User: A lone tryptophan sits in the binding site of my target, a DUF433 domain-containing protein from Halobacteriales. How does my 84-residue minibinder meet it?

Target: MAQRTARIVTDEAVMGGEPRIEGHRISVRQVADWVEKGDLSAKTVADRYDLDIADVYRALTYYHEHPGEMAEVRRRRAEREARARKRAAVTPEDFENASSSEIDEPE

Starting binder: SILLRIIRRLERVLIRAGAANLRLDRLFDRLEDVVERDPRNRREIMELIVEIINEVQFIMEPNDEDEDEIEDLFKQLIREARRQ

Backbone model:
Amino acid sequence: MAQRTARIVTDEAVMGGEPRIEGHRISVRQVADWVEKGDLSAKTVADRYDLDIADVYRALTYYHEHPGEMAEVRRRRAEREARARKRAAVTPEDFENASSSEIDEPE
Amino acid sequence: SILLRIIRRLERVLIRAGAANLRLDRLFDRLEDVVERDPRNRREIMELIVEIINEVQFIMEPNDEDEDEIEDLFKQLIREARRQ
Repeated sequence: MAQRTARIVTDEAVMGGEPRIEGHRISVRQVADWVEKGDLSAKTVADRYDLDIADVYRALTYYHEHPGEMAEVRRRRAEREARARKRAAVTPEDFENASSSEIDEPE
Repeated sequence: SILLRIIRRLERVLIRAGAANLRLDRLFDRLEDVVERDPRNRREIMELIVEIINEVQFIMEPNDEDEDEIEDLFKQLIREARRQ
């Protein structure tokens, strides 16, 4: 193939089933955040995350064509992250045990 | 520097694993800046490393392909930062 562009795909085993760029663990939501909330150009996103720029535009197109689905995706992600942030934060001591333990085996 | 090499490898692995967002981008940019401009600032470097680790823990979904490598890189990062 002289030119190949990825599709937007879903798979429940990958990123909780969020729409994503085929072949990457980069979701439509992430691309929309970088470009529209982060004010990054599509080119900057493509370069930073090693994406074909056409796939960045395809993700943005999908985002705007599916506003109901994307609103639900954002709600579920926000709830998941809110629950995660209620857990105790990790500390340097959580990793210090590996450096302080002379006999430690993998956890 | 050794520290910068670990930081850059960690960022690449996190991106591959899908553990990326705007906050992480800013944290990595700031961490690299501090390490380049003031590598003896262990307090700020360690604070940024902890913020990165916590953000990854908050956003990362289960992914056994990369989890062990990311954990190992966190350990390497903390150890190297303490050597500064």

Reply: Every structure and outcome here comes from computation, with nothing measured. Binder Ala20 and Leu22 rest against that tryptophan, target Trp34. The binder's third helix runs along the target's arginine-rich helix and on to target Val90, Pro92 and Phe95. Each round edits the running best, initially this design.

User: What happens with Ala20 to Gln and Phe74 to Gln?

Reply: The pair is predicted to be strongly deleterious. In its loop, Gln20 keeps alanine's contact with target Trp34 and backbone hydrogen bond to target Gln30. Position 74, in helix 4, has no stable target contact either way, so these contacts leave the loss unexplained.

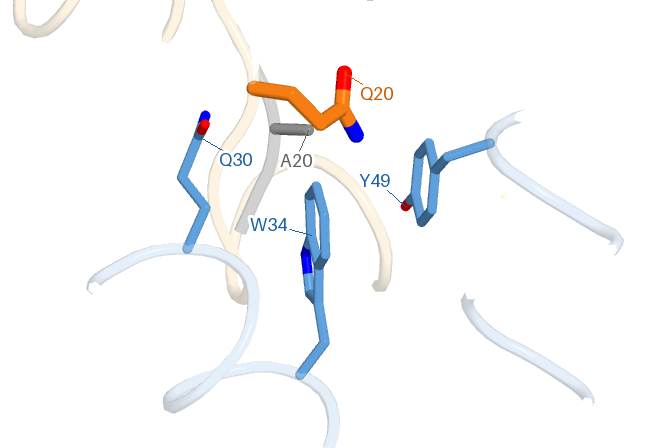
Ala20 to Gln near target Gln30, Trp34 and Tyr49, with the old side chain gray, the new one orange and target residues blue. Dashes in these pictures mark polar contacts in a single prediction; the discussion ignores those that don't recur across predictions.

User: And Ala19 to Thr, Val50 to Met and Phe58 to Tyr?

Reply: This design is predicted to bind more tightly and becomes the running best. In helix 3, Val50 touches only target Pro92, whereas the longer methionine also reaches Val90 and Thr91. Tyr58 keeps phenylalanine's contacts with target Ala84 and Arg85, and loop position 19 stays off the interface. Broader nonpolar packing may help, though no edit is isolated.

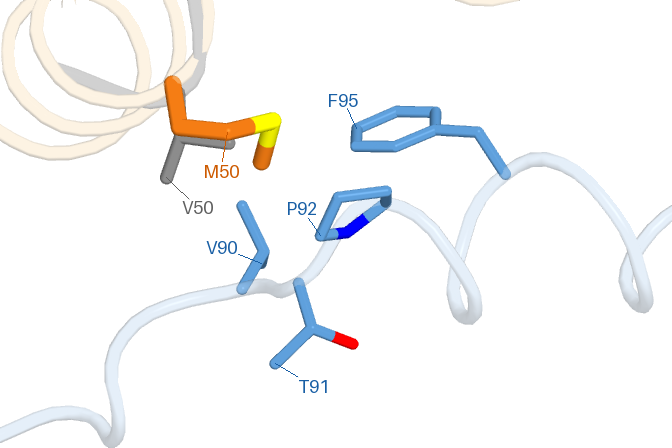
Val50 to Met beside target Val90, Thr91, Pro92 and Phe95.

User: What about Glu11 to Leu, Gln76 to Asn and Ile78 to Glu?

Reply: The modelled interaction gets much weaker. Ile78, in helix 4, lies against target Pro92 and Phe95; glutamate keeps only Phe95, and the binder shifts. Binder positions 11 and 76 have little contact to lose. A charge probably suits this nonpolar patch poorly.

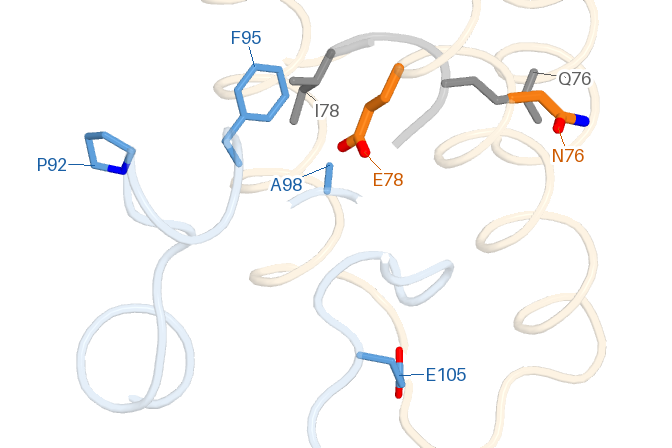
Ile78 to Glu and Gln76 to Asn, with target Pro92, Phe95 and Glu105.

User: Gly18 to Lys with Glu61 to Ala?

Reply: The predicted effect is strongly negative, and the binder cannot be placed reliably. In the running best, Gly18's backbone bonds to target Gln30, while Glu61, in another loop, touches target Met15 and forms salt bridges with Arg77 and Arg80. Alanine cannot supply that charge, which may contribute.

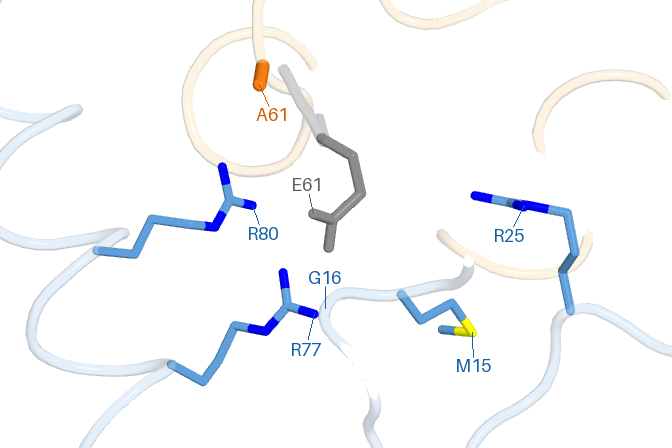
Glu61 to Ala, overlaid on the earlier pose, near target Met15, Arg77 and Arg80.

User: How do Glu11 to Lys, Leu22 to Asp and Arg79 to Phe fare?

Reply: They are predicted to be very damaging, leaving no trustworthy complex. Leu22, in helix 2, nestles against target Asp33, Trp34, Lys37 and Gly38, and binder Arg79 touches target Ile103. Aspartate would remove nonpolar surface and put one acid beside another, a plausible cost.

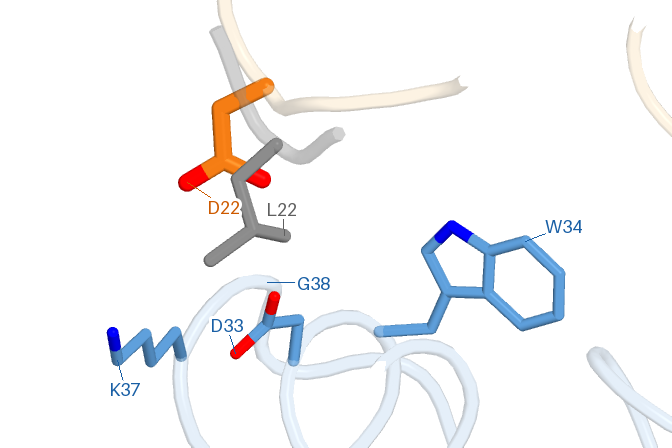
Leu22 to Asp among target Asp33, Trp34, Lys37 and Gly38.

User: Ile15 to Trp, Tyr58 to Glu and Arg82 to Ile?

Reply: Binding is predicted to be far weaker, with the arrangement uncertain. Each edit replaces an interface residue: Ile15 in helix 1 meets target Tyr49, Tyr58 covers target Ala84 and Arg85, and Arg82 in helix 4 pairs with target Glu93 and Glu96. Any of them could matter.

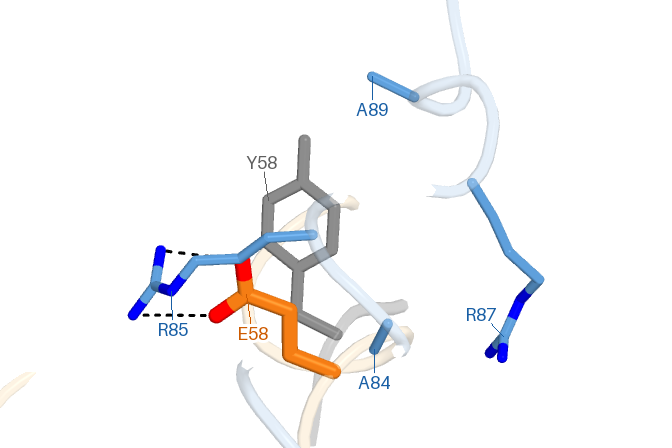
Tyr58 to Glu near target Ala84, Arg85, Arg87 and Ala89.

User: What do Asn54 to Leu and Tyr58 to Trp do in helix 3?

Reply: They are predicted to be highly deleterious. Asn54 touches target Ala89 and hydrogen-bonds to the backbone of Val90; leucine touches Val90 but its side chain cannot make that bond. Trp58 keeps tyrosine's partners, while binder Glu61 loses its salt bridge to target Arg80. The missing polar links may be responsible.

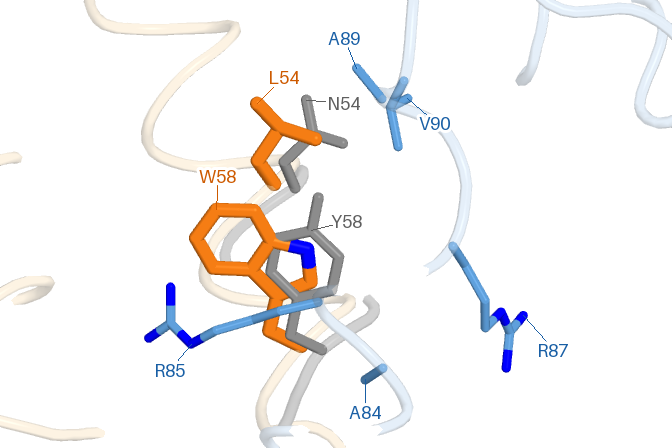
Tyr58 to Trp and Asn54 to Leu, with target Ala84, Arg85, Ala89 and Val90.

User: Arg5 to Asn and Ala20 to Tyr?

Reply: This variant is predicted to bind much more weakly. Arg5, in helix 1, gives up only a glancing contact with target Glu107. Tyr20 lies against target Tyr49 instead of Trp34, and binder Asp25 loses its hydrogen bond to that tryptophan. The ring may not fit where alanine sits.

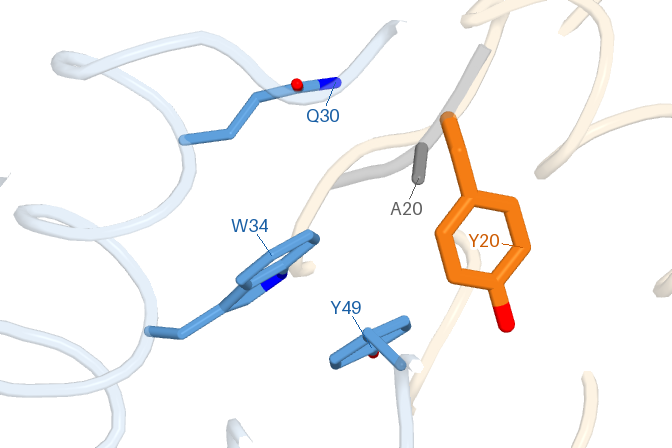
Ala20 to Tyr near target Gln30, Trp34 and Tyr49.

User: How about Gln57 to Trp and Lys75 to Tyr?

Reply: They are predicted to be neutral, so the running best stands. Position 57, in helix 3, trades a backbone hydrogen bond with target Arg87 for contact with Val90. Tyr75, in helix 4, touches target Phe95 as lysine does. Gains and losses seem to cancel.

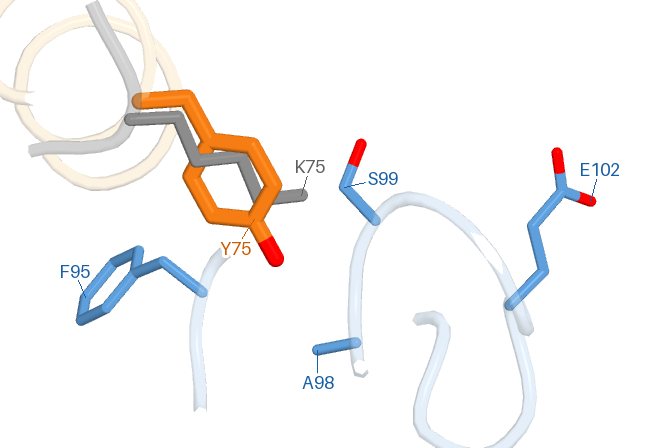
Lys75 to Tyr beside target Phe95, Ala98, Ser99 and Glu102.

User: Asn54 to Gly, Glu55 to Asp and Arg79 to Lys?

Reply: The predicted effect is large and negative, with no dependable binding mode. The original residues engage target Val90, Arg85 and Ile103, respectively. Glycine removes a hydrogen-bonding side chain and may loosen helix 3, while the shorter aspartate may struggle to keep glutamate's salt bridge.

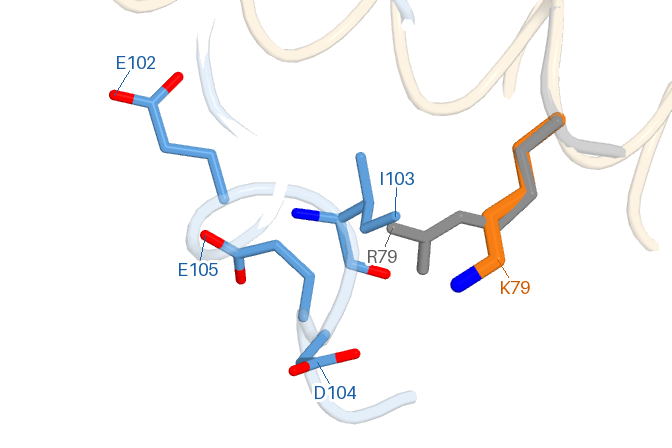
Arg79 to Lys, overlaid on the earlier pose, near target Glu102, Ile103, Asp104 and Glu105.

User: And Glu55 to Pro with Glu61 to Ile?

Reply: The modelled interaction weakens sharply, and the binder's placement is unresolved. Both edits remove acids that pair with target arginines: Arg85 for Glu55, and Arg77 and Arg80 for Glu61. Proline may also distort helix 3.

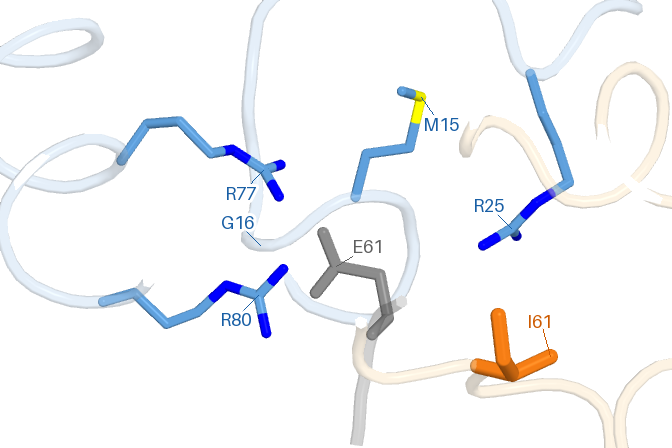
Glu61 to Ile, overlaid on the earlier pose, near target Met15, Arg77 and Arg80.

User: Asn21 to Ser and Tyr58 to Lys?

Reply: This round is predicted to be very damaging. Loop position 21 only grazes target Trp34 either way. Lys58 leaves target Ala84 and Arg85 for Glu81, and binder Glu55 loses its salt bridge to Arg85. A positive charge may be unwelcome beside that arginine.

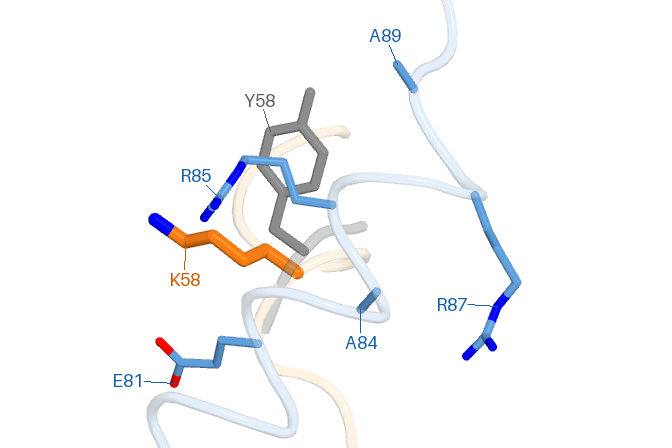
Tyr58 to Lys near target Glu81, Ala84 and Arg85.

User: What follows from Asp25 to Glu, Asn54 to Asp and Tyr58 to Asn?

Reply: The design is predicted to bind more weakly. In helix 2, position 25 swaps hydrogen bonds to target Trp34 and Tyr49 for a salt bridge with Arg48. Asp54 loses the bond to target Val90, and Asn58 keeps target Arg85 but loses Ala84. The helix 3 losses may outweigh the new bridge.

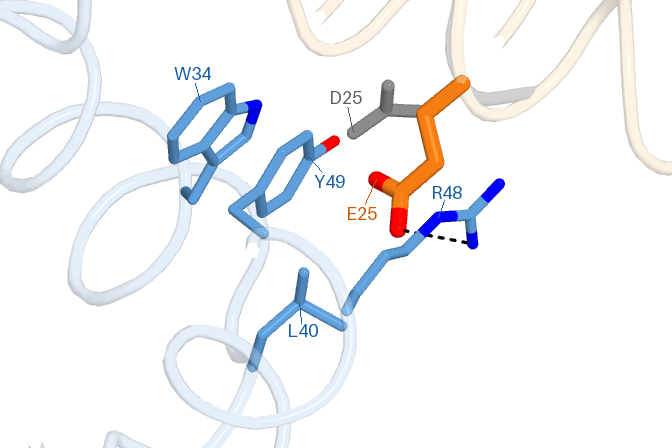
Asp25 to Glu among target Trp34, Leu40, Arg48 and Tyr49.

User: Ala20 to Tyr, now with Met60 to Phe?

Reply: The predicted effect is strongly negative. Loop position 60 keeps its backbone bond to target Arg80. Position 20 again moves from target Trp34 to Tyr49, and binder Asp25 again loses its bond to Trp34. The repetition casts suspicion on the new tyrosine.

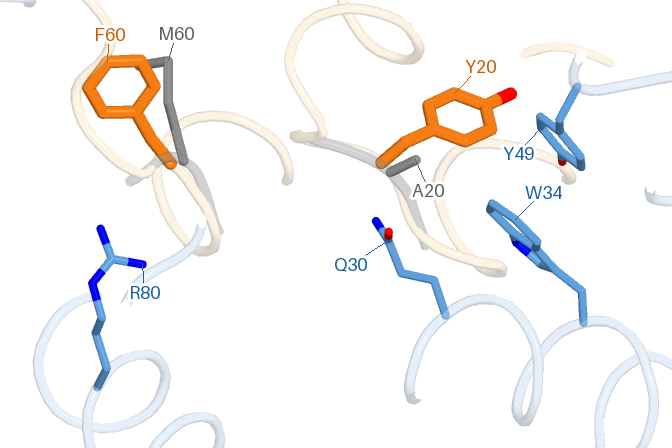
Ala20 to Tyr and Met60 to Phe, with target Gln30, Trp34, Tyr49 and Arg80.

User: Gly18 to Gln, Met60 to Asp and Ile78 to Met?

Reply: These are predicted to be severely deleterious, and no reliable complex emerges. Beforehand, the backbones of Gly18 and Met60 bond to target Gln30 and Arg80, and Ile78 meets target Pro92 and Phe95. Both rounds replacing Gly18 end this way, so the loop may need glycine's flexibility, though other edits cloud both cases.

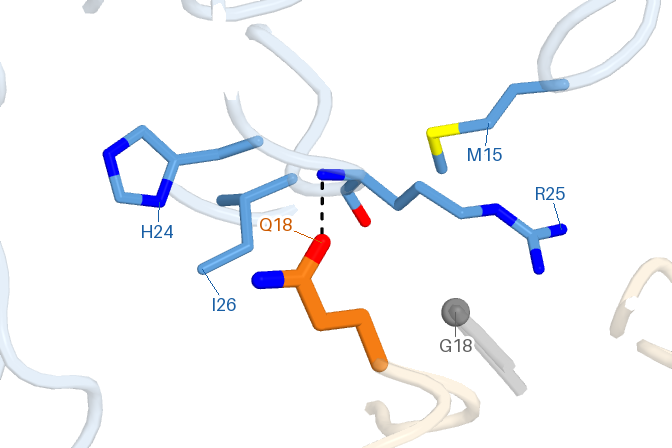
Gly18 to Gln, with target Met15, His24, Arg25 and Ile26.

User: What about Asp25 to Met and Gln57 to Tyr?

Reply: The pair is predicted to be beneficial and is carried forward. Met25 gives up hydrogen bonds to target Trp34 and Tyr49 to lie against Leu40 and Arg48. Tyr57 keeps the backbone bond to target Arg87 and adds contact with Val90 and Phe95, nonpolar neighbours that suit a ring. Either edit could drive the gain.

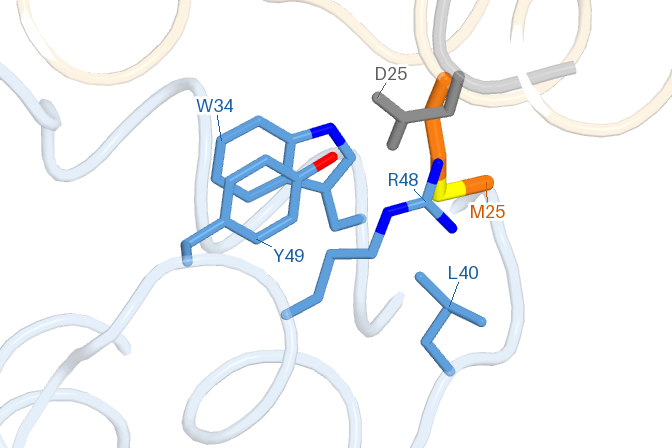
Asp25 to Met among target Trp34, Leu40, Arg48 and Tyr49.

User: Ile59 to Val and Lys75 to Arg?

Reply: They are predicted to be tolerated, with no clear change, and are not kept. Val59, ending helix 3, still touches target Glu81 and adds a backbone bond to Arg80. Arg75 rests on target Phe95 like lysine, as befits a conservative edit.

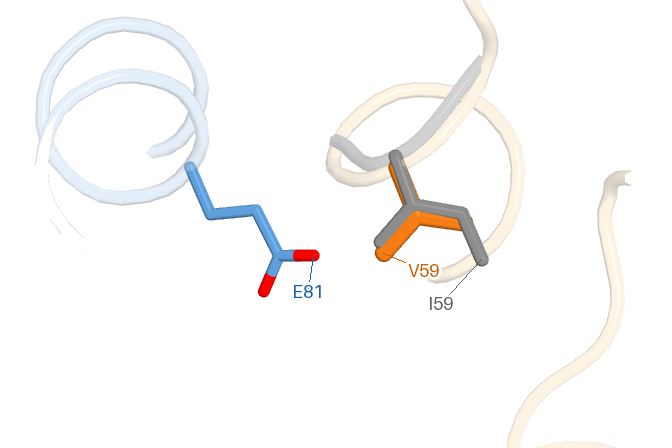
Ile59 to Val beside target Glu81.

User: Ala20 to Leu and Phe28 to Leu?

Reply: The modelled interaction gets far weaker. Like tyrosine, Leu20 meets target Tyr49 in place of Trp34. Position 28, in helix 2, loses a faint contact with target Arg48, and binder Glu61 slips off target Met15. Extra bulk at position 20 is again a plausible cause.

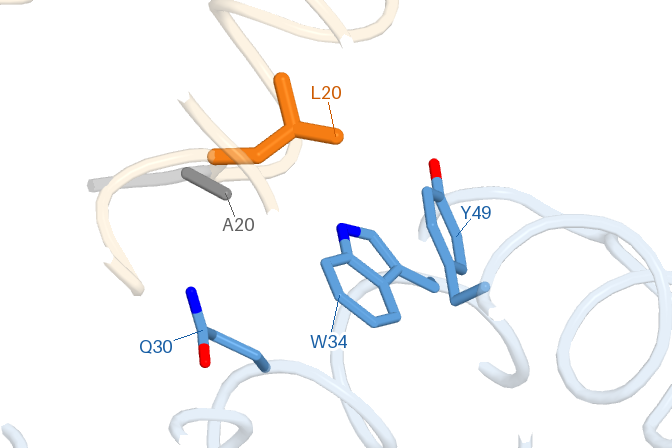
Ala20 to Leu near target Gln30, Trp34 and Tyr49.

User: And Asn21 to Glu with Ile59 to Val?

Reply: This is predicted to be advantageous and becomes the running best. Where Asn21 only brushes target Trp34, Glu21 forms salt bridges with target Arg29 and Arg77 and a hydrogen bond to Gln30, despite the target's nearby Asp33 and Glu81. Val59 keeps its Glu81 contact and gains backbone bonds to target Arg77 and Arg80. Valine's earlier neutral round hints that the glutamate matters, but neither edit appears alone.

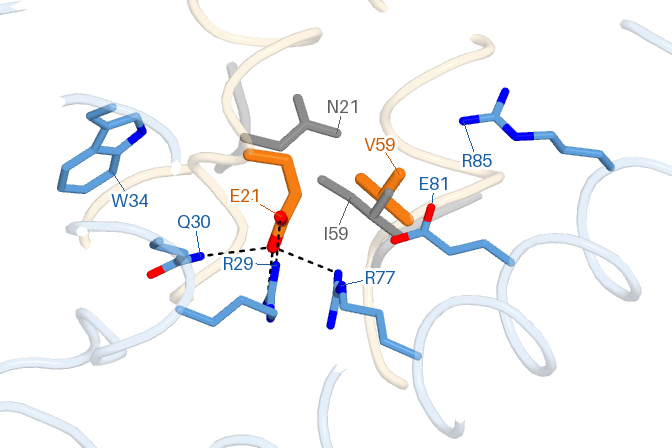
Ile59 to Val and Asn21 to Glu, with target Arg29, Gln30, Arg77 and Glu81.

User: Which design is best overall?

Reply: That one, which is predicted to bind much more tightly than the start. It carries Ala19 to Thr, Asn21 to Glu, Asp25 to Met, Val50 to Met, Gln57 to Tyr, Phe58 to Tyr and Ile59 to Val.

Final binder: SILLRIIRRLERVLIRAGTAELRLMRLFDRLEDVVERDPRNRREIMELIMEIINEVYYVMEPNDEDEDEIEDLFKQLIREARRQ

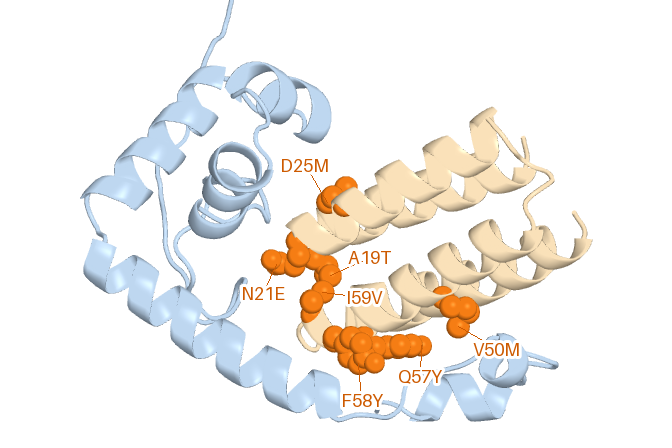
The whole final complex, with the target pale blue, the binder pale orange and side chains that differ from the start as orange spheres.

User: So what does this target want from a binder?

Reply: The predictions favor nonpolar and aromatic side chains against the target's Val90 to Phe95 stretch, supplied by binder Met50, Tyr57 and Ile78, with Asn54 bonding to the target backbone. They favor acids at binder positions 21, 55 and 61 facing the target's arginines, and a single aromatic ring at 58 over target Ala84 and Arg85. Around target Trp34 and Tyr49, they favor a compact binder loop with Gly18 and Ala20, flanked by nonpolar Ile15, Leu22 and Met25.

Because the edits come in groups, each preference is an inference. On that evidence, avoid enlarging binder positions 18 or 20, putting charge at 22, 58 or 78, replacing Asn54, or removing the acids at 55 and 61.